Fitting an antibody to the surface of PemK

The surface covered here belongs to PemK, a bacterial mRNA interferase. It combines hydrophobic strand and loop residues with two short helical stretches that carry charged side chains. The binder is an antibody Fv, with each chain numbered sequentially.

Target sequence: MKHEAGRVVLIPFPFSDPKSQKKRPVLMLTAPDGFGDFIALAITSKGYHANAVTLVQDDMEEGVLPKPSWIRTDKVFTLSHDFIVSMVGRVSGKVVEQAVMGLCNKVSA

Starting antibody: VH: EVQLVESGGGLVQPGGSLRLSCVASGLTVSDYAMSWVRQAPGKGLEWVSAIWNNKGRIYYSDSVKGRFTISRDSSMNTLYLQMDSLRVEDTAVYFCARVIPFVSDRTGEESLILYYWGQGTLVTVSS VL: QSVVTQPPSVSAAPGQKVTISCSGGSFNIGSNAVSWYQQLPGTAPKLLIYDSNKRESGIPDRFSGSKSGTSATLDITGLQTGDEADYYCGTYDRRLRSGVFGGGTKLTVL

Here is the predicted structure of the unmutated complex.
């Protein structure tokens, strides 16, 4: 599986106990660069977020989404591909466009 | 209860070979990133090698590249370090450790945490 | 020589405070989280601090960590003779694409 924009990948985000290895999904906005870094948006299933794009199973072109979720356009990370645990799937191009547009609106305001 | 137990250390002449083993209980070696870390007598900790759980990416320090090989055997739940062409400067206690890759959800900052460590096995390279 | 440096030794009397520094660069401490490890004589290292300032379970609150820029610190207050050990910082280095340790600091409790 190629790491590329539109992929949903799991990242190790351990809140309170690193040995639990809790993982959270992120949406890749870019492929990894020459150092292996990519830009991603957080994905959450916990409640509604005002700056979020809705993500449901019908939005997935590949893979399974266990719960309705939100792509947070206000929670941006630069991450190393070395920290990707696994691939969940891929979202539609429309969802990527909505996410990029939401992020761009935040940064151009 | 997680335990990591190293074995296979000993006295060896320069140019010789040893294979270190790290037998795990309470965790499955193939499910986690794992590492060998060494400590020469009176010196600090040095990452020797690591194997990532994602796609099996392998790291070797420059001091051991081409001479050491990390591997694992899921059926024996064991991590290995094959050490060839040993040199006097490879003399050290070798620790097996479970590596926890994590990303801070507060900052997005990344880290590799060495959470579970074995007791170490001594390798002495001397003529 | 490690790309992340620590003072080789620090000392203080029981009950006092010490600060152990850990200095690196933009591709390691400057962009990544820091962990701290305690190594008591004759033992394997033990995790104290992760994510730069979070204590591992069971670690007393007299151990604390912080990070600013390309430097990190471990503070130990209320020093006890049992705190005498070697202390290592560790982080991820984006150029090496691997973990890296500081050179280590020997703490002596006088």
């Amino acid at each position: 599986m190629k790491h590329e924009a539109g992929r949903v990948v799991l990242i190790p985000f351990p809140f309170s106990d690193p040995k639990s290895q809790k993982k959270r999904p992120v949406l890749m906005l870019t492929a990894p660069d020459g150092f292996g870094d990519f830009i991603a948006l957080a994905i959450t299933s916990k409640g509604y977020h005002a700056n979020a794009v809705t993500l449901v199973q019908d939005d997935m072109e590949e893979g399974v989404l266990p719960k309705p979720s939100w792509i947070r356009t206000d929670k941006v990370f630069t991450l190393s591909h070395d920290f990707i645990v696994s691939m969940v799937g891929r979202v539609s191009g429309k969802v990527v466009e909505q996410a990029v547009m939401g992020l761009c609106n935040k940064v151009s305001a | 209860e997680v335990q990591l137990v190293e074995s296979g250390g000993g006295l060896v002449q320069p140019g010789g070979s040893l294979r270190l083993s790290c037998v795990a209980s309470g965790l499955t070696v193939s499910d986690y990133a794992m590492s060998w870390v060494r400590q020469a007598p009176g010196k600090g900790l040095e990452w020797v090698s690591a194997i990532w759980n994602n796609k099996g990416r392998i790291y070797y320090s420059d001091s051991v590249k081409g001479r050491f090989t990390i591997s694992r055997d899921s059926s024996m739940n064991t991590l290995y370090l094959q050490m060839d062409s040993l040199r006097v400067e490879d003399t050290a206690v070798y620790f097996c450790a479970r590596v926890i890759p994590f990303v801070s959800d507060r900052t997005g900052e990344e880290s590799l945490i060495l959470y579970y460590w074995g007791q170490g096995t001594l390798v002495t390279v001397s003529s | 020589q490690s790309v992340v440096t620590q003072p080789p030794s620090v000392s203080a009397a029981p009950g006092q405070k010490v600060t152990i520094s850990c200095s690196g660069g933009s591709f390691n401490i400057g962009s990544n989280a820091v962990s701290w490890y305690q190594q008591l004589p004759g033992t394997a290292p033990k995790l104290l601090i992760y994510d730069s300032n979070k204590r591992e379970s069971g670690i007393p609150d007299r151990f604390s960590g912080s990070k600013s820029g390309t430097s990190a610190t471990l503070d130990i207050t209320g020093l006890q003779t049992g705190d005498e050990a070697d202390y290592y910082c560790g982080t991820y280095d984006r150029r090496l694409r691997s973990g890296v340790f500081g050179g280590g600091t020997k703490l002596t409790v006088l």

Heavy CDR-H3 reaches the target's Ile11, Phe13 and Phe83, while other loops meet its Lys19, Asp37 and Asp82. All structures and binding outcomes are computed, and none is measured. Each variant is compared with the parent, the best design so far. Antibody residues are marked heavy or light, and their contact partners belong to PemK.

Problem: Does lysine in place of heavy Pro101 weaken binding?

Solution: No, predicted binding looks unaffected. The lysine keeps proline's contact with Phe83 and adds a hydrogen bond to the Asp82 backbone, but heavy Val103 loses some packing, perhaps offsetting the gain. The parent stays.

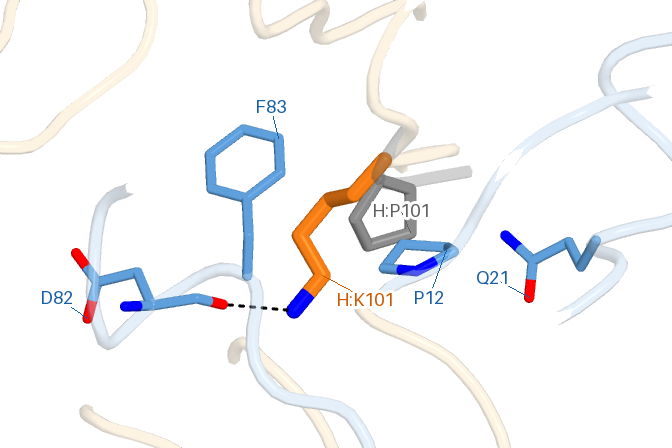
Lysine in place of heavy Pro101 near Asp82 and Phe83, with old side chains gray, new ones orange and target residues blue. Throughout, dashed lines are the polar contacts of just the one model drawn; the text goes by what most predictions agree on, which may be fewer bonds.

Problem: How does serine in place of heavy Arg98 compare with the parent?

Solution: It probably matches the parent, which stays. The arginine only grazes Lys19 and Gln21, and serine makes no lasting contact, so little seems to be at stake.

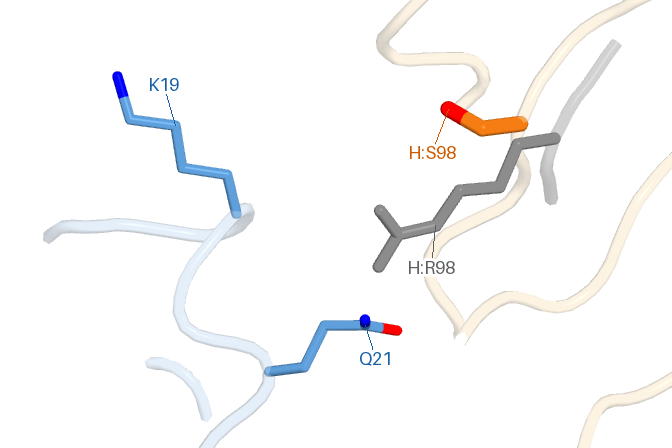
Serine in place of heavy Arg98, with Lys19 and Gln21.

Problem: Is the variant with arginine in place of heavy Tyr32 and aspartate in place of heavy Tyr116 affinity-enhancing, affinity-reducing or neutral?

Solution: Neutral, by prediction. Packing against Gln21 fades at position 32, and position 116 loses a marginal touch on Lys19. Both contacts look peripheral, and neither substitution is kept.

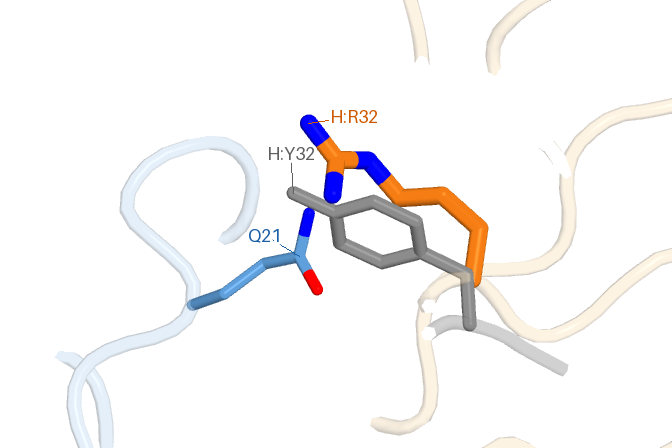
Arginine in place of heavy Tyr32, with Gln21.

Problem: Do glutamate in place of heavy Trp52 and tyrosine in place of heavy Gly108 help or harm?

Solution: They harm predicted binding greatly. No reliable complex emerges. Trp52 rests against Asp82, which could repel a glutamate, while tyrosine may crowd the spot where Gly108 skims Phe77, Thr78 and Leu79. Either could be responsible.

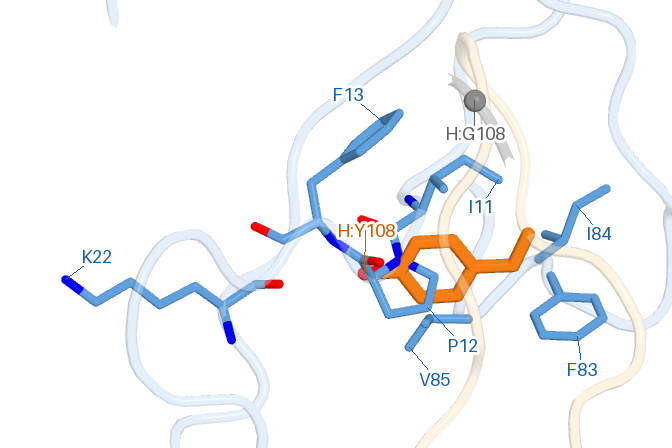
Tyrosine in place of heavy Gly108, overlaid on the parent's pose, with Ile11, Phe13 and Phe83.

Problem: Does methionine in place of heavy Val103 damage binding?

Solution: It does; predicted binding suffers badly. Valine nestles among Ile11, Pro12, Phe13 and Phe83 and forms a backbone-to-backbone hydrogen bond with Pro12. The methionine variant finds no convincing placement, suggesting that its longer side chain does not fit.

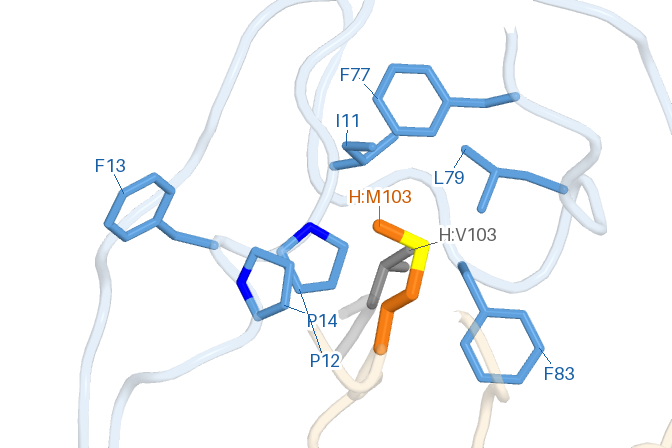
Methionine in place of heavy Val103, with Ile11, Pro12, Phe13 and Phe83.

Problem: Do arginine in place of heavy Glu110 and histidine in place of heavy Tyr115 weaken binding?

Solution: Yes, they are predicted to. Arginine gains a salt bridge with Asp37 but gives up glutamate's hydrogen bond to the Ser80 backbone. Histidine still lies against Lys19 but lacks tyrosine's hydrogen bond to it. Either loss could outweigh the new bridge.

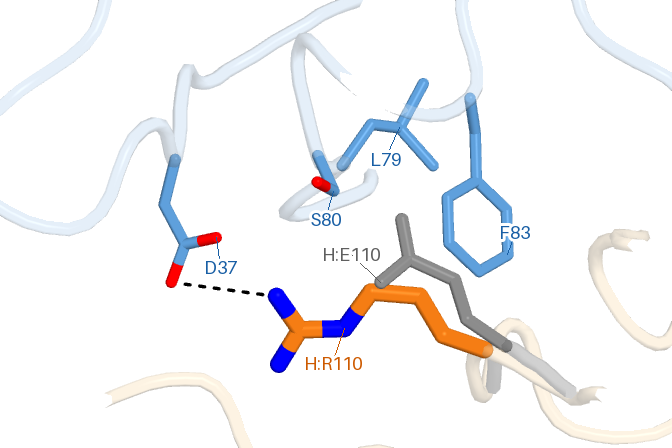
Arginine in place of heavy Glu110, with Asp37, Leu79, Ser80 and Phe83.

Problem: How does lysine in place of heavy Ser111 measure up?

Solution: It probably underperforms the parent. Both residues only brush Phe83, which explains little. Heavy Ile100 and Val103 lose packing on Pro18 and Pro12 respectively, hinting at a disturbed CDR-H3.

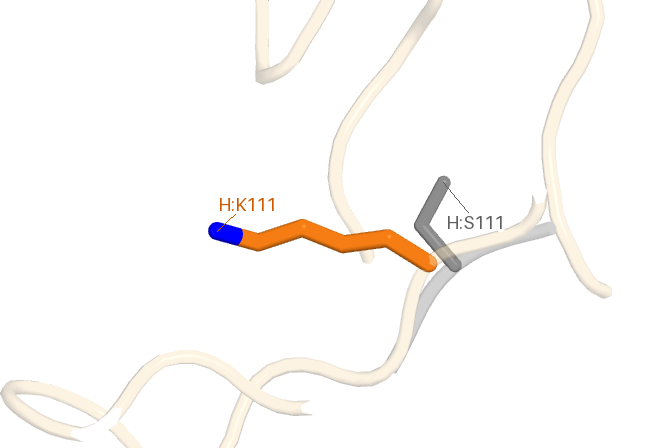
Lysine in place of heavy Ser111, with no target residue close enough to show.

Problem: Is glutamine in place of heavy Lys55 affinity-enhancing, affinity-reducing or neutral?

Solution: Neutral, as modelled. This CDR-H2 lysine has no consistent partner. Glutamine finds a hydrogen bond to His3, outside the main site, with no evident benefit, and is not kept.

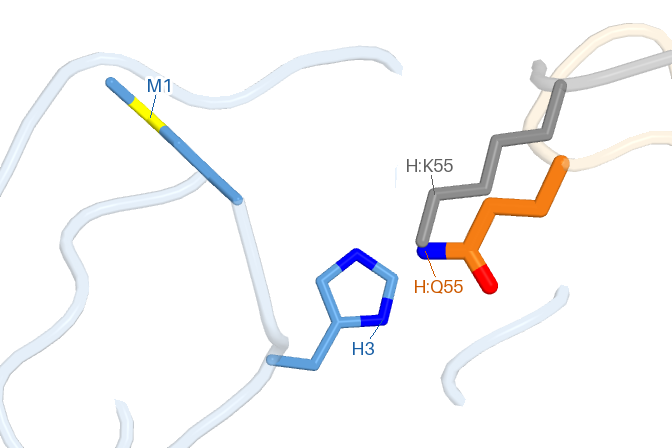
Glutamine in place of heavy Lys55, with Met1 and His3.

Problem: Do lysine in place of heavy Arg57 and asparagine in place of light Tyr92 help or harm?

Solution: They help predicted binding, and both enter the new parent. Lysine preserves the salt bridge with Asp82. Asparagine gives up tyrosine's hydrogen bond to Asp82 and most of its contact with Phe83. Meanwhile heavy Trp52 reaches Phe83 and light Arg94 bonds to the Thr78 backbone, though heavy Val103 and Asp105 lose some packing. The loops may settle more favorably, but neither substitution can be credited alone.

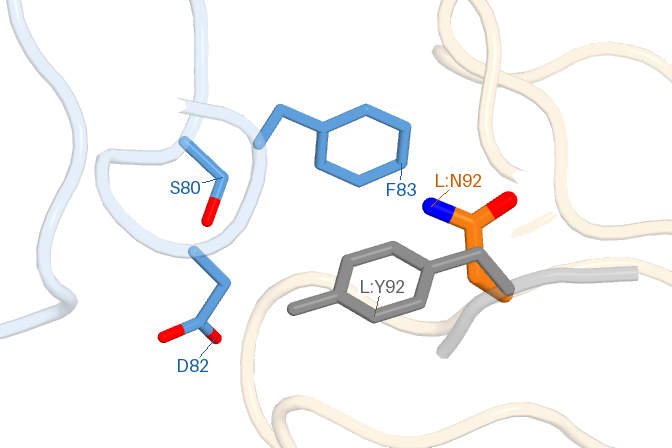
Asparagine in place of light Tyr92, with Ser80, Asp82 and Phe83.

Problem: Do leucine in place of heavy Ile100 and arginine in place of heavy Tyr115 damage binding?

Solution: They do; predicted binding suffers severely. In the parent, Ile100 covers Pro18 and Lys19, and Tyr115 also leans on Lys19. The variant has no dependable pose. Leucine's different branching may fit poorly, or Lys19 may repel the arginine.

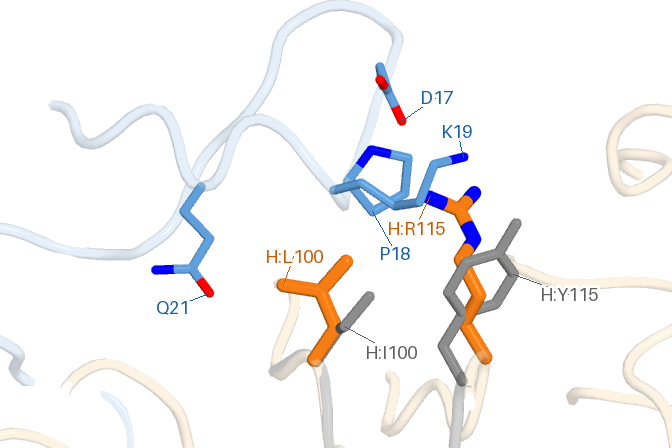
Leucine in place of heavy Ile100 and arginine in place of heavy Tyr115, overlaid on the parent's pose, with Pro18 and Lys19.

Problem: Does leucine in place of light Arg94 weaken binding?

Solution: Yes, sharply, according to the prediction. This CDR-L3 arginine forms a salt bridge with Asp37 and a hydrogen bond to the Thr78 backbone. Leucine's hydrocarbon side chain can make neither, and it finds no stable contact instead.

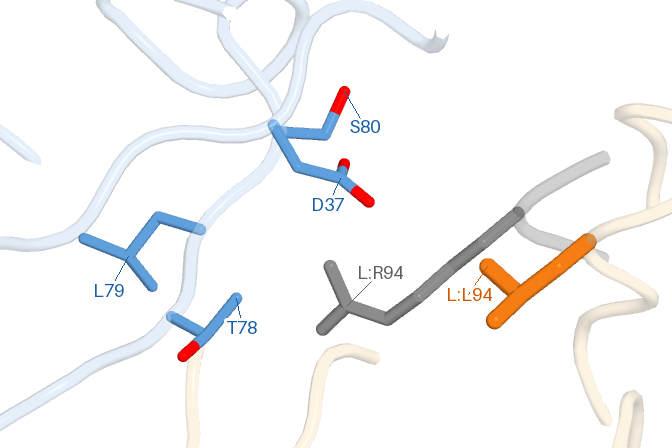
Leucine in place of light Arg94, with Asp37 and Thr78.

Problem: How does tyrosine in place of light Arg97 fare against the parent?

Solution: It probably falls short. Tyrosine keeps the packing on Phe35 but loses the hydrogen bond to His81 and the salt bridge with Asp82. Packing alone seems insufficient here.

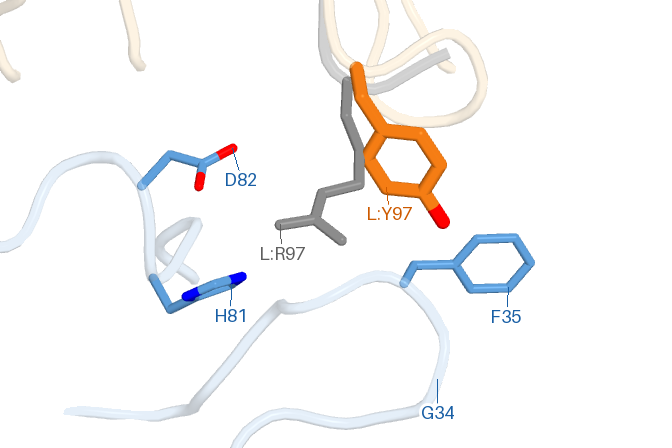
Tyrosine in place of light Arg97, with Phe35, His81 and Asp82.

Problem: Is glutamate in place of light Tyr50 affinity-enhancing, affinity-reducing or neutral?

Solution: The prediction is neutral. Both side chains at this framework position rest on Pro18, so the aromatic ring appears optional. The parent keeps its tyrosine.

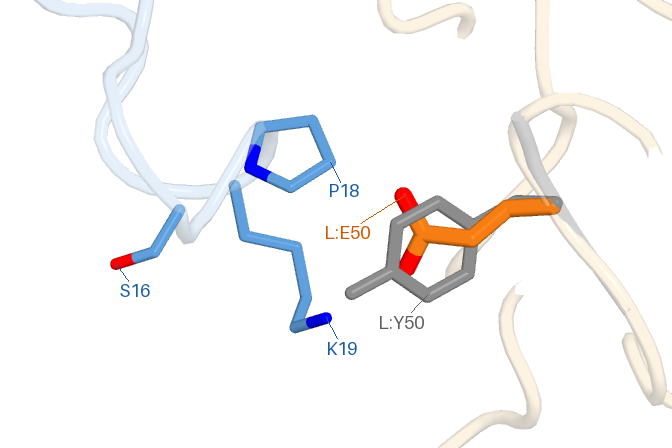
Glutamate in place of light Tyr50, with Ser16, Pro18 and Lys19.

Problem: Does tyrosine in place of heavy Asp105 help or harm?

Solution: It helps predicted binding, and this variant becomes the parent. Aspartate touches Phe15 and forms a salt bridge with Arg24. Tyrosine instead packs against Phe13, Arg24, Ala42, Lys75 and Phe77, and its backbone hydrogen-bonds to Lys75. A broad ring on these nonpolar groups and long side chains seems worth more than the charge pair.

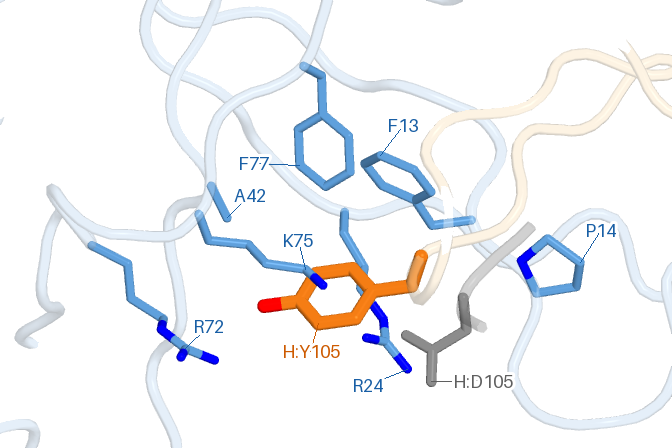
Tyrosine in place of heavy Asp105, with Phe13, Arg24, Ala42, Lys75 and Phe77.

Problem: Does valine in place of heavy Glu110 damage binding?

Solution: It does; modelled binding suffers greatly. Glutamate now hydrogen-bonds to both the backbone and side chain of Ser80. Valine keeps only the packing on Phe83, and light Arg94 loses its bond to Thr78. The Ser80 bonds may steady the surrounding interface.

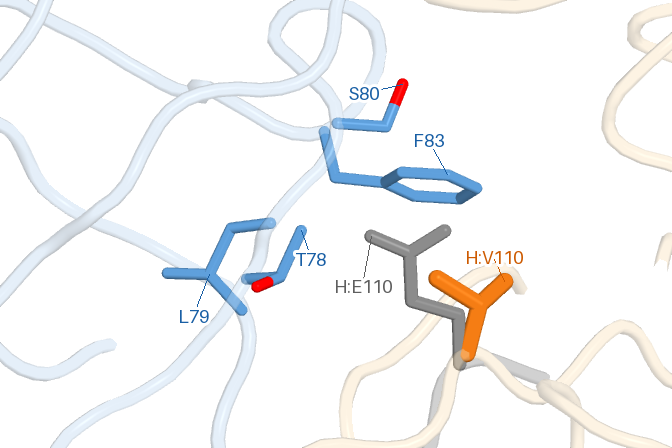
Valine in place of heavy Glu110, with Thr78, Ser80 and Phe83.

Problem: Do histidine in place of heavy Asp31 and lysine in place of light Arg94 weaken binding?

Solution: Yes, the predicted loss is large. No trustworthy pose remains. Asp31 has no regular contact, whereas Arg94 bonds to the Thr78 backbone. Lysine may lack arginine's reach and bonding geometry, although the histidine cannot be ruled out.

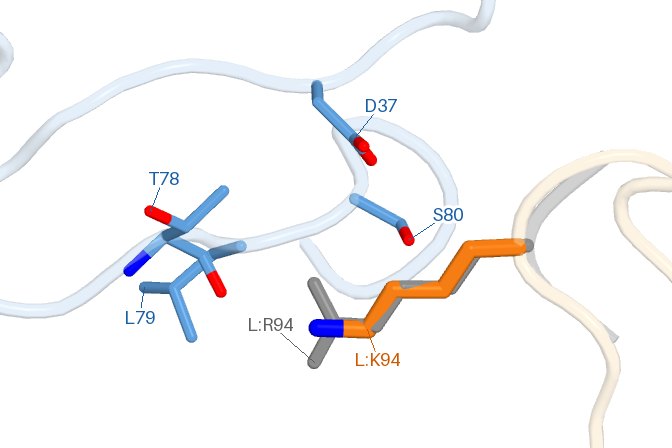
Lysine in place of light Arg94, overlaid on the parent's pose, with Asp37 and Thr78.

Problem: How do isoleucine in place of heavy Glu110 and tyrosine in place of light Glu56 compare with the parent?

Solution: They probably underperform it by a wide margin. Tyrosine trades the Lys19 salt bridge for a hydrogen bond and packing on Pro18 and Lys19. Isoleucine, like valine, keeps Phe83 but loses Ser80, making it the likelier cause.

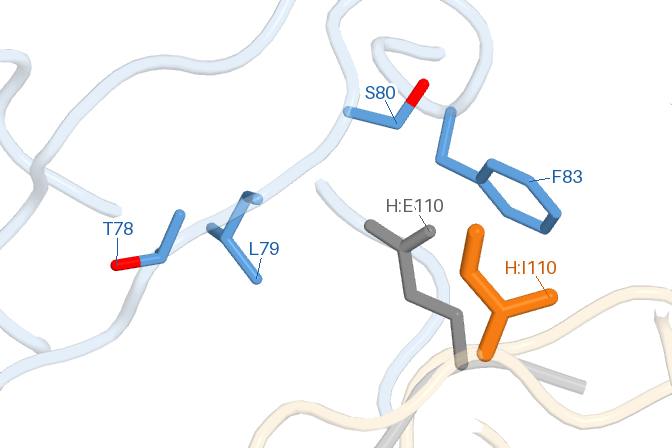
Isoleucine in place of heavy Glu110, with Ser80 and Phe83.

The best design overall carries heavy Lys57, heavy Tyr105 and light Asn92. It is predicted to bind better than the start, with moderate confidence in its interface.

Final antibody: VH: EVQLVESGGGLVQPGGSLRLSCVASGLTVSDYAMSWVRQAPGKGLEWVSAIWNNKGKIYYSDSVKGRFTISRDSSMNTLYLQMDSLRVEDTAVYFCARVIPFVSYRTGEESLILYYWGQGTLVTVSS VL: QSVVTQPPSVSAAPGQKVTISCSGGSFNIGSNAVSWYQQLPGTAPKLLIYDSNKRESGIPDRFSGSKSGTSATLDITGLQTGDEADYYCGTNDRRLRSGVFGGGTKLTVL

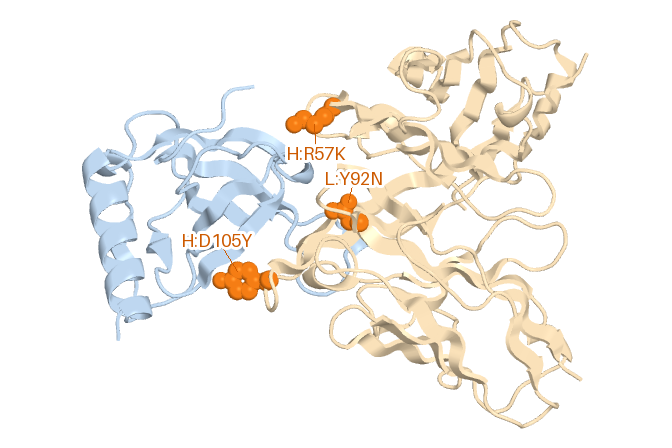
The final complex, with PemK pale blue, the antibody pale orange and the substituted side chains as orange spheres.

The predictions favor a CDR-H3 with compact valine at heavy 103 against the target's Ile11, Phe13 and Phe83, and tyrosine at heavy 105 spanning Phe13, Lys75 and Phe77. Polar anchors surround them: heavy Glu110 for Ser80, light Arg94 for the Thr78 backbone, and positive side chains at light 97 and heavy 57 for Asp82. Heavy Trp52, Ile100 and Tyr115 look worth keeping, although each is changed only alongside another residue.

The same predictions argue against a longer side chain at heavy 103, lysine at heavy 111, and hydrophobic or aromatic replacements for heavy Glu110, light Arg94 or light Arg97. They favor added packing only where those anchors stay intact.